User: How can a nanobody grip a helical surface where hydrophobic side chains lie among lysines and arginines? The target is a bacterial four-helix bundle protein.

Target: MYEDINKLVVFQKAHVLVLEIYKITRHFPREEQYGLMSQMKRAAVSIPSNIAEGRARGSTKEYKRFLLIARGSLEELKYQIYLSKDLKFINQAQYEELITKVDQVGRMLNGLVRKIEG

Starting nanobody: EVQLVESGGGLVQPGRSLTLSCAASGFTVERHITGWYRQAPGKQRELVAAIFWGMTEYIDSVRGRFTISRDNAKNSIYLQMNSLRPEDTALYYCARVDYDDTTGKDIYYWGQGTQVTVSS

Predicted starting complex, target first:
């Protein structure tokens, strides 16, 4: 059943997003190595990390808490992707591709949180 | 081409154990969601366990009794089934599951299945 594996699907999608952030930030200016590049990688990694940690905790309350942390990191990353476009570190096509992946993870995270709150 | 070949099924008494194996080809198990599904006579195919990277999911009726694992070097996944019950009797399928962004639905690649029968 589709919903039975949603926890794994959202984790897989978040992992793919991390790989894309590492790939695209490699081309940022060198002065951003400890600036925006670093911040974006940290926010991206936090998303699947918190999904995995919430799963490992074994309670519904803890799972929800970590999903909400992951959602917060996703929103932080979304702003940073927008900022990267405004700073011209990425072009419009790259921005749109990344935002599509971000929004997909967001919809799935919201779905998991709603199921818990139901 | 994606292929999944199950083995390890058989007839066992209640309370005993079996290990199912699934050899995958055409993709790397490490990079995809994979798992075990089962179909009992007259029932719909249902998830048993799934794995991605190190994250696992189980249906409630097998949690604590069954363990899914992955061996990346052998490109294989396994299902260790302990404390088997008659209700676990089913045809067990290895699967790769992809999410199709276009349709919003899962795409399944199935093996042919291996029969597990638990009876006294």
């Amino acid at each position: 059943m589709y919903e039975d594996i949603n926890k794994l699907v959202v984790f897989q999608k978040a992992h793919v997003l991390v790989l894309e952030i590492y790939k695209i930030t490699r081309h940022f200016p060198r002065e951003e190595q400890y600036g925006l590049m670093s911040q974006m990688k940290r926010a991206a990694v936090s998303i699947p990390s918190n999904i995995a940690e919430g799963r490992a905790r074994g309670s519904t309350k803890e799972y929800k808490r970590f999903l909400l942390i992951a959602r917060g990191s996703l929103e932080e990353l979304k702003y940073q992707i927008y900022l990267s476009k405004d700073l011209k570190f990425i072009n419009q096509a790259q921005y749109e591709e990344l935002i599509t992946k971000v929004d997909q993870v967001g919809r799935m995270l919201n779905g998991l949180v709603r199921k818990i709150e139901g | 081409e994606v292929q999944l070949v199950e083995s390890g099924g058989g007839l066992v008494q209640p309370g005993r154990s079996l290990t199912l194996s699934c050899a995958a080809s055409g993709f790397t198990v490490e990079r995809h969601i994979t798992g075990w599904y089962r179909q009992a006579p007259g029932k719909q195919r249902e998830l048993v366990a799934a794995i991605f990277w190190g994250m696992t999911e189980y249906i409630d009726s097998v949690r604590g009794r069954f363990t899914i694992s992955r061996d990346n070097a052998k490109n294989s996944i396994y299902l260790q089934m302990n404390s088997l019950r008659p209700e676990d009797t089913a045809l067990y399928y290895c699967a790769r599951v992809d999410y199709d962004d276009t349709t919003g639905k899962d795409i399944y690649y199935w093996g042919q299945g291996t029969q597990v029968t638990v009876s006294s």

Expert: It has to cover the nonpolar patch while accommodating the surrounding charges. At the start, binder Ile33 in CDR1 and Phe52, Trp53 and Met55 in CDR2 together cover target Leu8, Val9 and Phe11. Binder Glu57 pairs with target Arg55, and binder Asp101 with target Lys13.

All structures and effects here come from comparing computed models, not from measurement. Numbering runs sequentially along each chain, and each candidate is compared with the best design so far.

User: What happens with asparagine in place of Phe52 and arginine in place of Glu57?

Expert: This candidate is predicted to bind much more weakly, and no reliable pose emerges. Phe52 normally rests against target Phe11, Gln12 and His15. Losing that ring while putting a positive charge near target Arg55 probably undermines CDR2.

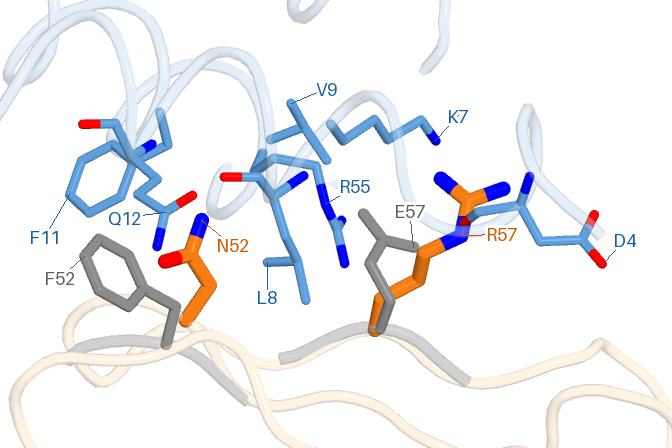
Arginine in place of Glu57 and asparagine in place of Phe52, overlaid on the earlier pose near target Phe11 and Arg55, with old side chains gray, new ones orange and target residues blue. Throughout, dashed lines are the polar contacts of just the one model drawn; the text counts only contacts that most of the models share.

User: And phenylalanine in place of Arg31, histidine in place of Tyr99 and aspartate in place of Tyr108?

Expert: Predicted binding is about the same. In CDR3, His99 gives up contact with target Val9 but adds a backbone hydrogen bond to target Lys13, perhaps an even trade. The other two positions hardly engage the target.

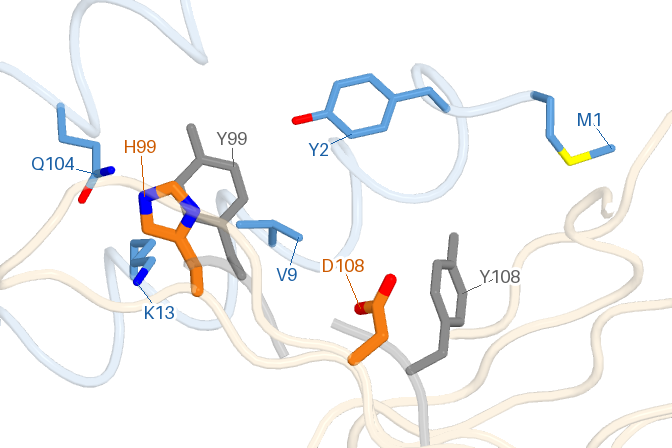
Histidine in place of Tyr99 and aspartate in place of Tyr108, with target Val9 and Lys13.

User: What about aspartate in place of His32, glutamate in place of Ala50 and leucine in place of Glu57?

Expert: The modelled interaction gets far weaker, with no dependable pose. Leucine cannot keep the salt bridge to target Arg55, and Glu50 may force a charge against target Ile5 and Leu8.

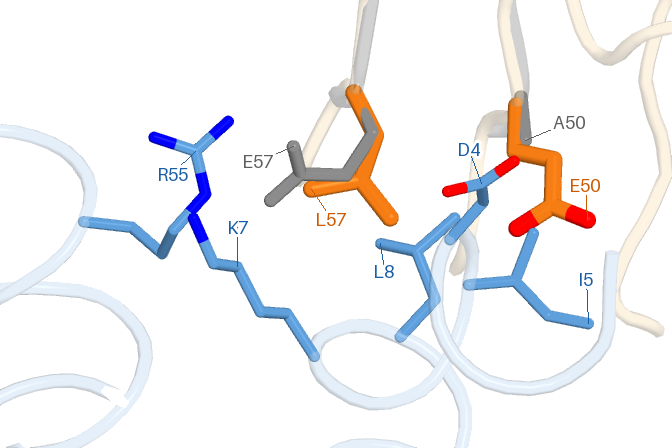
Leucine in place of Glu57 and glutamate in place of Ala50, overlaid on the earlier pose near target Ile5, Leu8 and Arg55.

User: Glutamine in place of Met55?

Expert: The mutation is computed to be roughly neutral. Glutamine still touches target Phe11 and Ala52, and its hydrogen bond to target Arg55 may offset the lost packing on target Leu8.

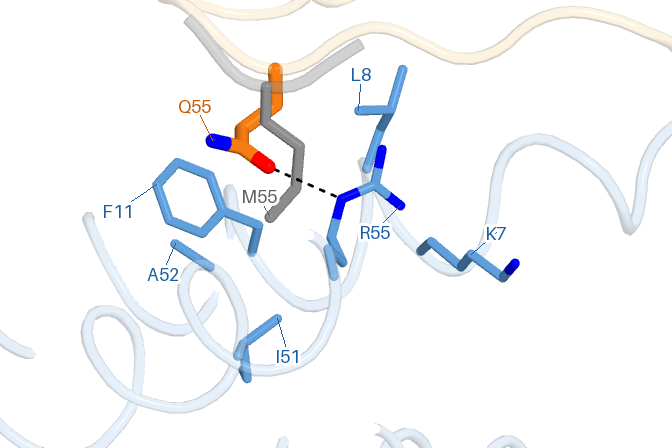
Glutamine in place of Met55, with target Phe11, Ala52 and Arg55.

User: Phenylalanine in place of Met55, with leucine in place of Tyr99?

Expert: This candidate is predicted to bind more tightly and becomes the best design so far. Phe55 lies against target Phe11, Ala52 and Arg55, surroundings that plausibly suit an aromatic ring. Leu99 keeps contact with target Val9, while binder Asp100 gains a hydrogen bond to target Gln104 and binder Asp101 a salt bridge to target Arg107. Neither mutation can be credited alone.

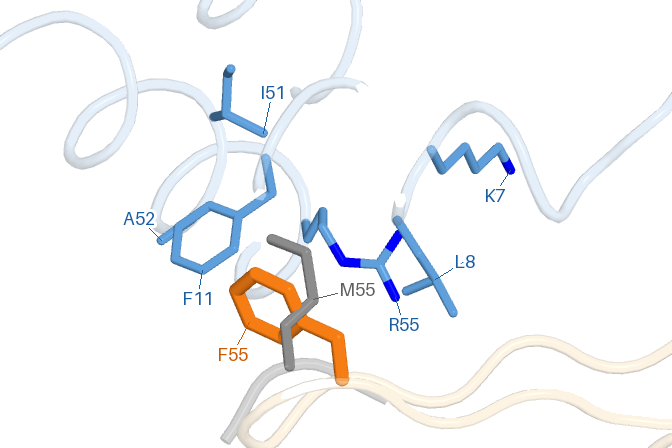
Phenylalanine in place of Met55, with target Phe11, Ala52 and Arg55.

User: How about tyrosine in place of His32, methionine in place of Phe55 and tyrosine in place of Leu99?

Expert: The modelled interaction gets weaker. Those new polar contacts with target Gln104 and Arg107 disappear. Position 32 has no stable contact either way, so the two reversions are the likelier cause.

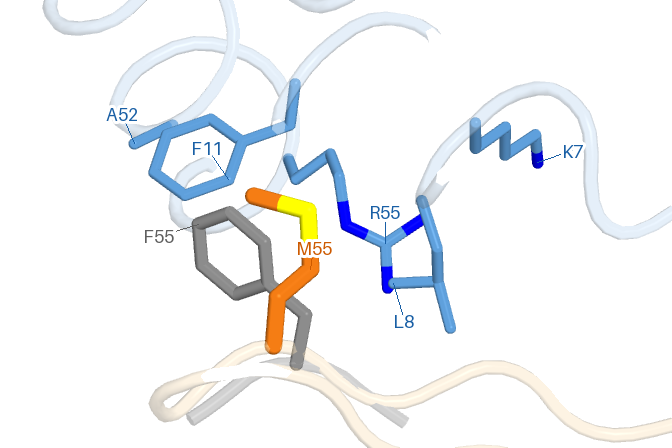
Methionine in place of Phe55, with target Leu8, Phe11 and Arg55.

User: Arginine in place of Gly54?

Expert: It is computed to be favorable and is carried forward. Neither residue at this CDR2 position makes a lasting contact with the target, so the contacts do not explain the gain.

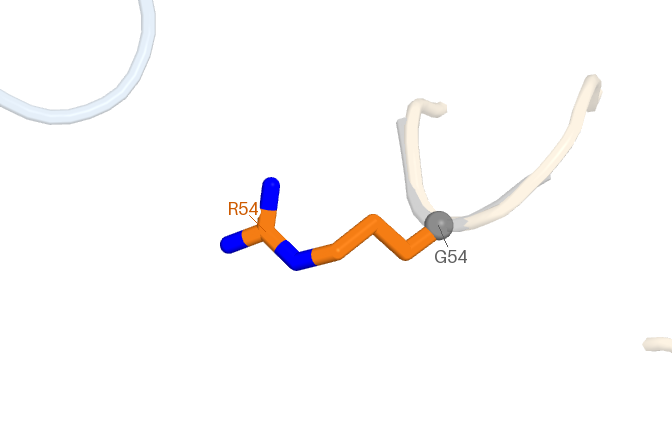
Arginine in place of Gly54, with no target residue close enough to draw.

User: Tyrosine in place of Ala50, glutamine in place of Phe52 and tryptophan in place of Thr56?

Expert: Predicted binding is much weaker, and the pose is uncertain. Ala50 fits against target Ile5, where tyrosine may be too large, and glutamine removes the ring covering target Leu8, Phe11 and Gln12. Tryptophan might also disturb the backbone hydrogen bond from position 56 to target Arg55.

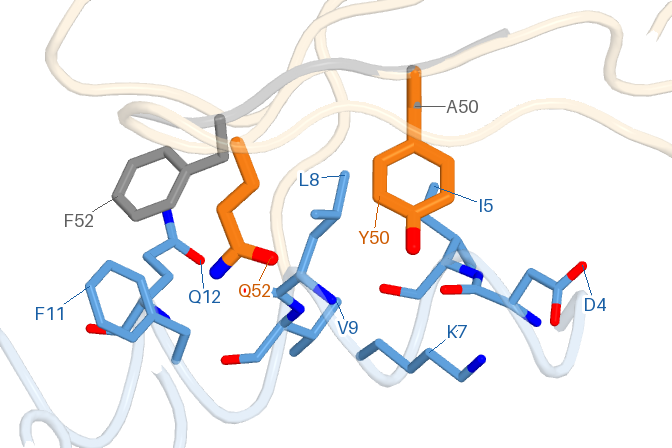
Glutamine in place of Phe52 and tyrosine in place of Ala50, overlaid on the earlier pose near target Ile5, Leu8 and Phe11.

User: What of isoleucine in place of Phe52 and phenylalanine in place of Asp100?

Expert: The pair is computed to be unfavorable. Ile52 still reaches target Leu8 and Gln12 but misses target Phe11, and Phe100 loses the hydrogen bond to target Gln104. Either loss could matter.

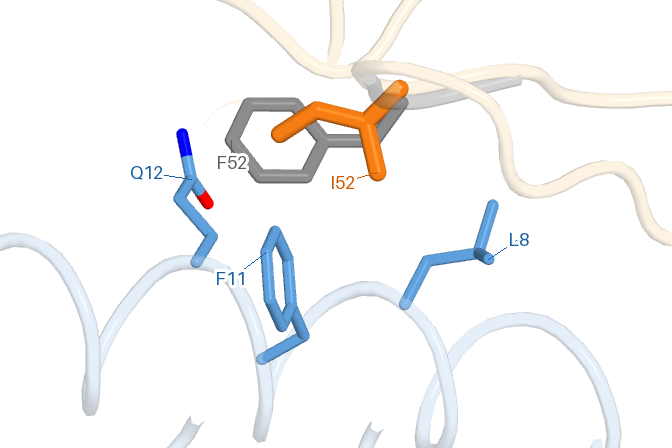
Isoleucine in place of Phe52, with target Leu8, Phe11 and Gln12.

User: Asparagine in place of Phe52, aspartate in place of Phe55 and alanine in place of Glu57?

Expert: The modelled interaction becomes far weaker, without a trustworthy pose. Two rings around target Phe11 and the salt bridge to target Arg55 are removed together, probably leaving CDR2 little to hold with.

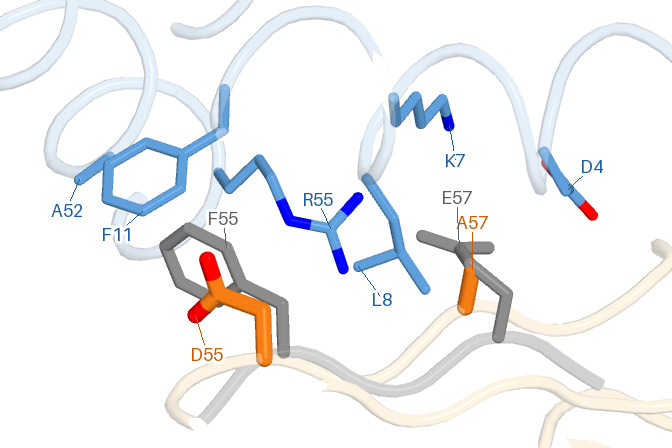
Alanine in place of Glu57 and aspartate in place of Phe55, with target Leu8, Phe11 and Arg55.

User: Lysine in place of Arg31?

Expert: Predicted binding hardly changes, so Arg31 stays. Both side chains are positive and only graze target Gln12.

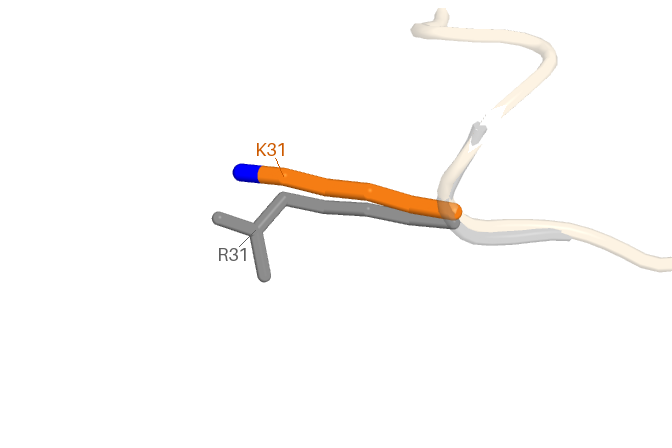
Lysine in place of Arg31, with no target residue close enough to draw.

User: Methionine in place of Phe55, tyrosine in place of Leu99 and leucine in place of Asp106?

Expert: Together they are computed to be about neutral and are not kept. Met55 regains target Leu8, Tyr99 reaches target Lys13 and Met108, and binder Asp101 switches from target Arg107 to target Lys13. Leu106 in CDR3 brushes target Ile5 and Val9, possibly offsetting a cost of the reversions.

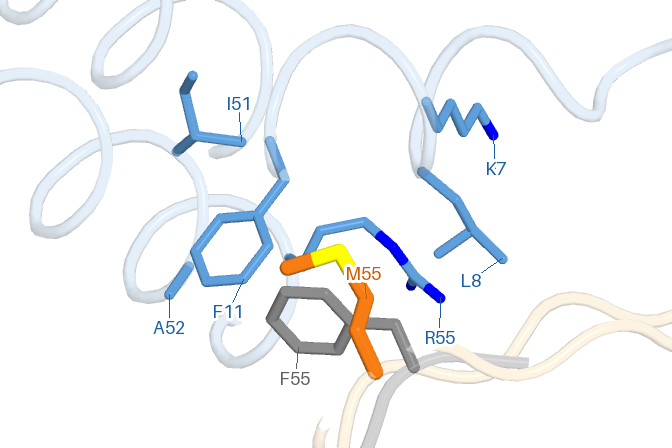
Methionine in place of Phe55, with target Leu8, Phe11 and Ala52.

User: And isoleucine in place of Glu30, methionine in place of Phe55 and aspartate in place of Leu99?

Expert: This candidate is predicted to bind much more weakly. Asp99 forms a salt bridge with target Lys13 but leaves target Val9, suggesting that a charge pair is a poor substitute for nonpolar cover here. Position 30 stays out of contact, but the Phe55 ring and a salt bridge from binder Arg63 to target Asp4 are also lost.

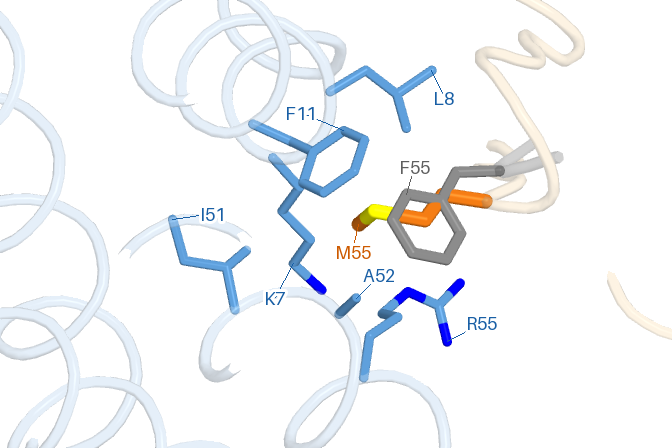
Methionine in place of Phe55, with target Leu8, Phe11 and Arg55.

User: Aspartate in place of Ile33, isoleucine in place of Phe52 and histidine in place of Leu99?

Expert: The combination is computed to be strongly unfavorable, and no convincing pose forms. Ile33 sits against target Ile5, Leu8 and Val9, where burying a carboxylate is probably costly. The other mutations may thin the packing further.

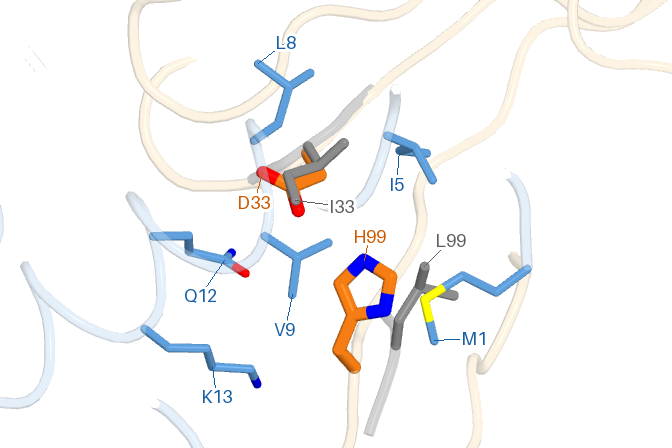
Aspartate in place of Ile33 and histidine in place of Leu99, overlaid on the earlier pose near target Ile5, Leu8 and Val9.

User: Lysine in place of Glu57, leucine in place of Val97 and histidine in place of Asp101?

Expert: The modelled interaction gets much weaker, and the nanobody shifts. Salt bridges to target Arg55 and Arg107 vanish, and Leu97 only skims target Ile5, which valine presses against. Repulsion between Lys57 and the target's basic residues may contribute to the move.

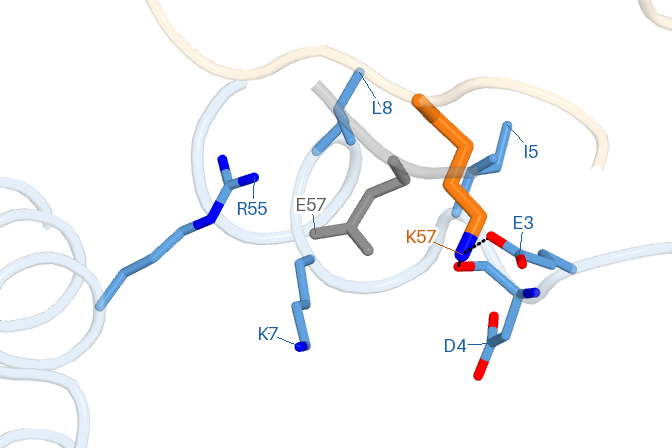
Lysine in place of Glu57, with target Glu3, Ile5 and Arg55.

User: Lysine in place of Arg31, leucine in place of Ile33 and leucine in place of Asp106?

Expert: Tighter binding is predicted, making this the best design so far. Leu33 keeps target Ile5, Leu8 and Val9, Leu106 adds packing on target Val9, and Lys31 makes no stable contact. Binder Leu99 now also meets target Lys13 and Gln104, while binder Asp101 trades target Arg107 for target Lys13. Fuller burial of target Val9 may explain the gain, though the mutations act together.

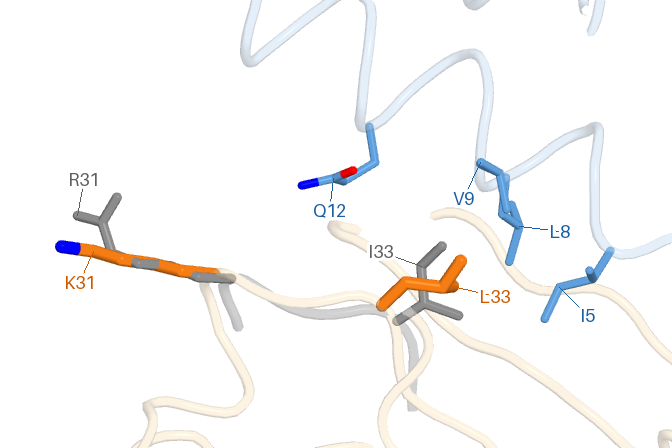
Leucine in place of Ile33 and lysine in place of Arg31, with target Ile5, Leu8, Val9 and Gln12.

User: Leucine in place of Lys31?

Expert: The modelled interaction is essentially unchanged, and Lys31 stays. Leucine makes only glancing contact with target Gln12, consistent with a tolerant edge position.

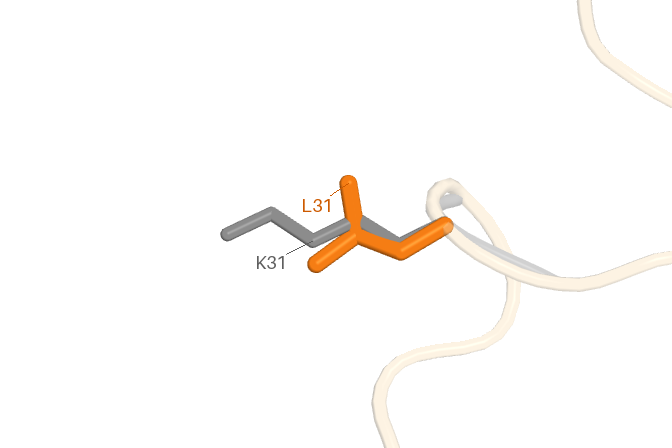
Leucine in place of Lys31, with no target residue close enough to draw.

User: Which design ranks highest overall?

Expert: The one carrying Lys31, Leu33, Arg54, Phe55, Leu99 and Leu106. It is predicted to bind much more tightly than the start, with a confidently modelled interface.

Its sequence: EVQLVESGGGLVQPGRSLTLSCAASGFTVEKHLTGWYRQAPGKQRELVAAIFWRFTEYIDSVRGRFTISRDNAKNSIYLQMNSLRPEDTALYYCARVDLDDTTGKLIYYWGQGTQVTVSS

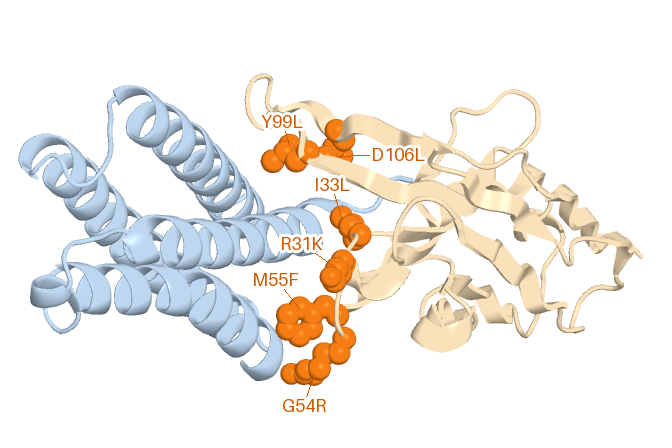
The whole final complex, with the target pale blue, the binder pale orange and side chains that differ from the start as orange spheres.

User: So what does this target want from a binder?

Expert: The predictions favor aromatic rings at binder positions 52, 53 and 55 around target Phe11, although position 55 also accommodates methionine or glutamine. They favor aliphatic side chains at 33, 99 and 106 over target Val9, and compact ones at 50 and 97 beside target Ile5. At the rim, acidic Glu57 and Asp101 complement the target's arginines and lysines. Arginine at 54 is favored for no evident reason, and position 31 is permissive.

Candidates that put charges against the hydrophobic patch, replace Phe52 or remove the Glu57 carboxylate all fare worse in the predictions. Those changes look best avoided, though each appears only alongside other mutations.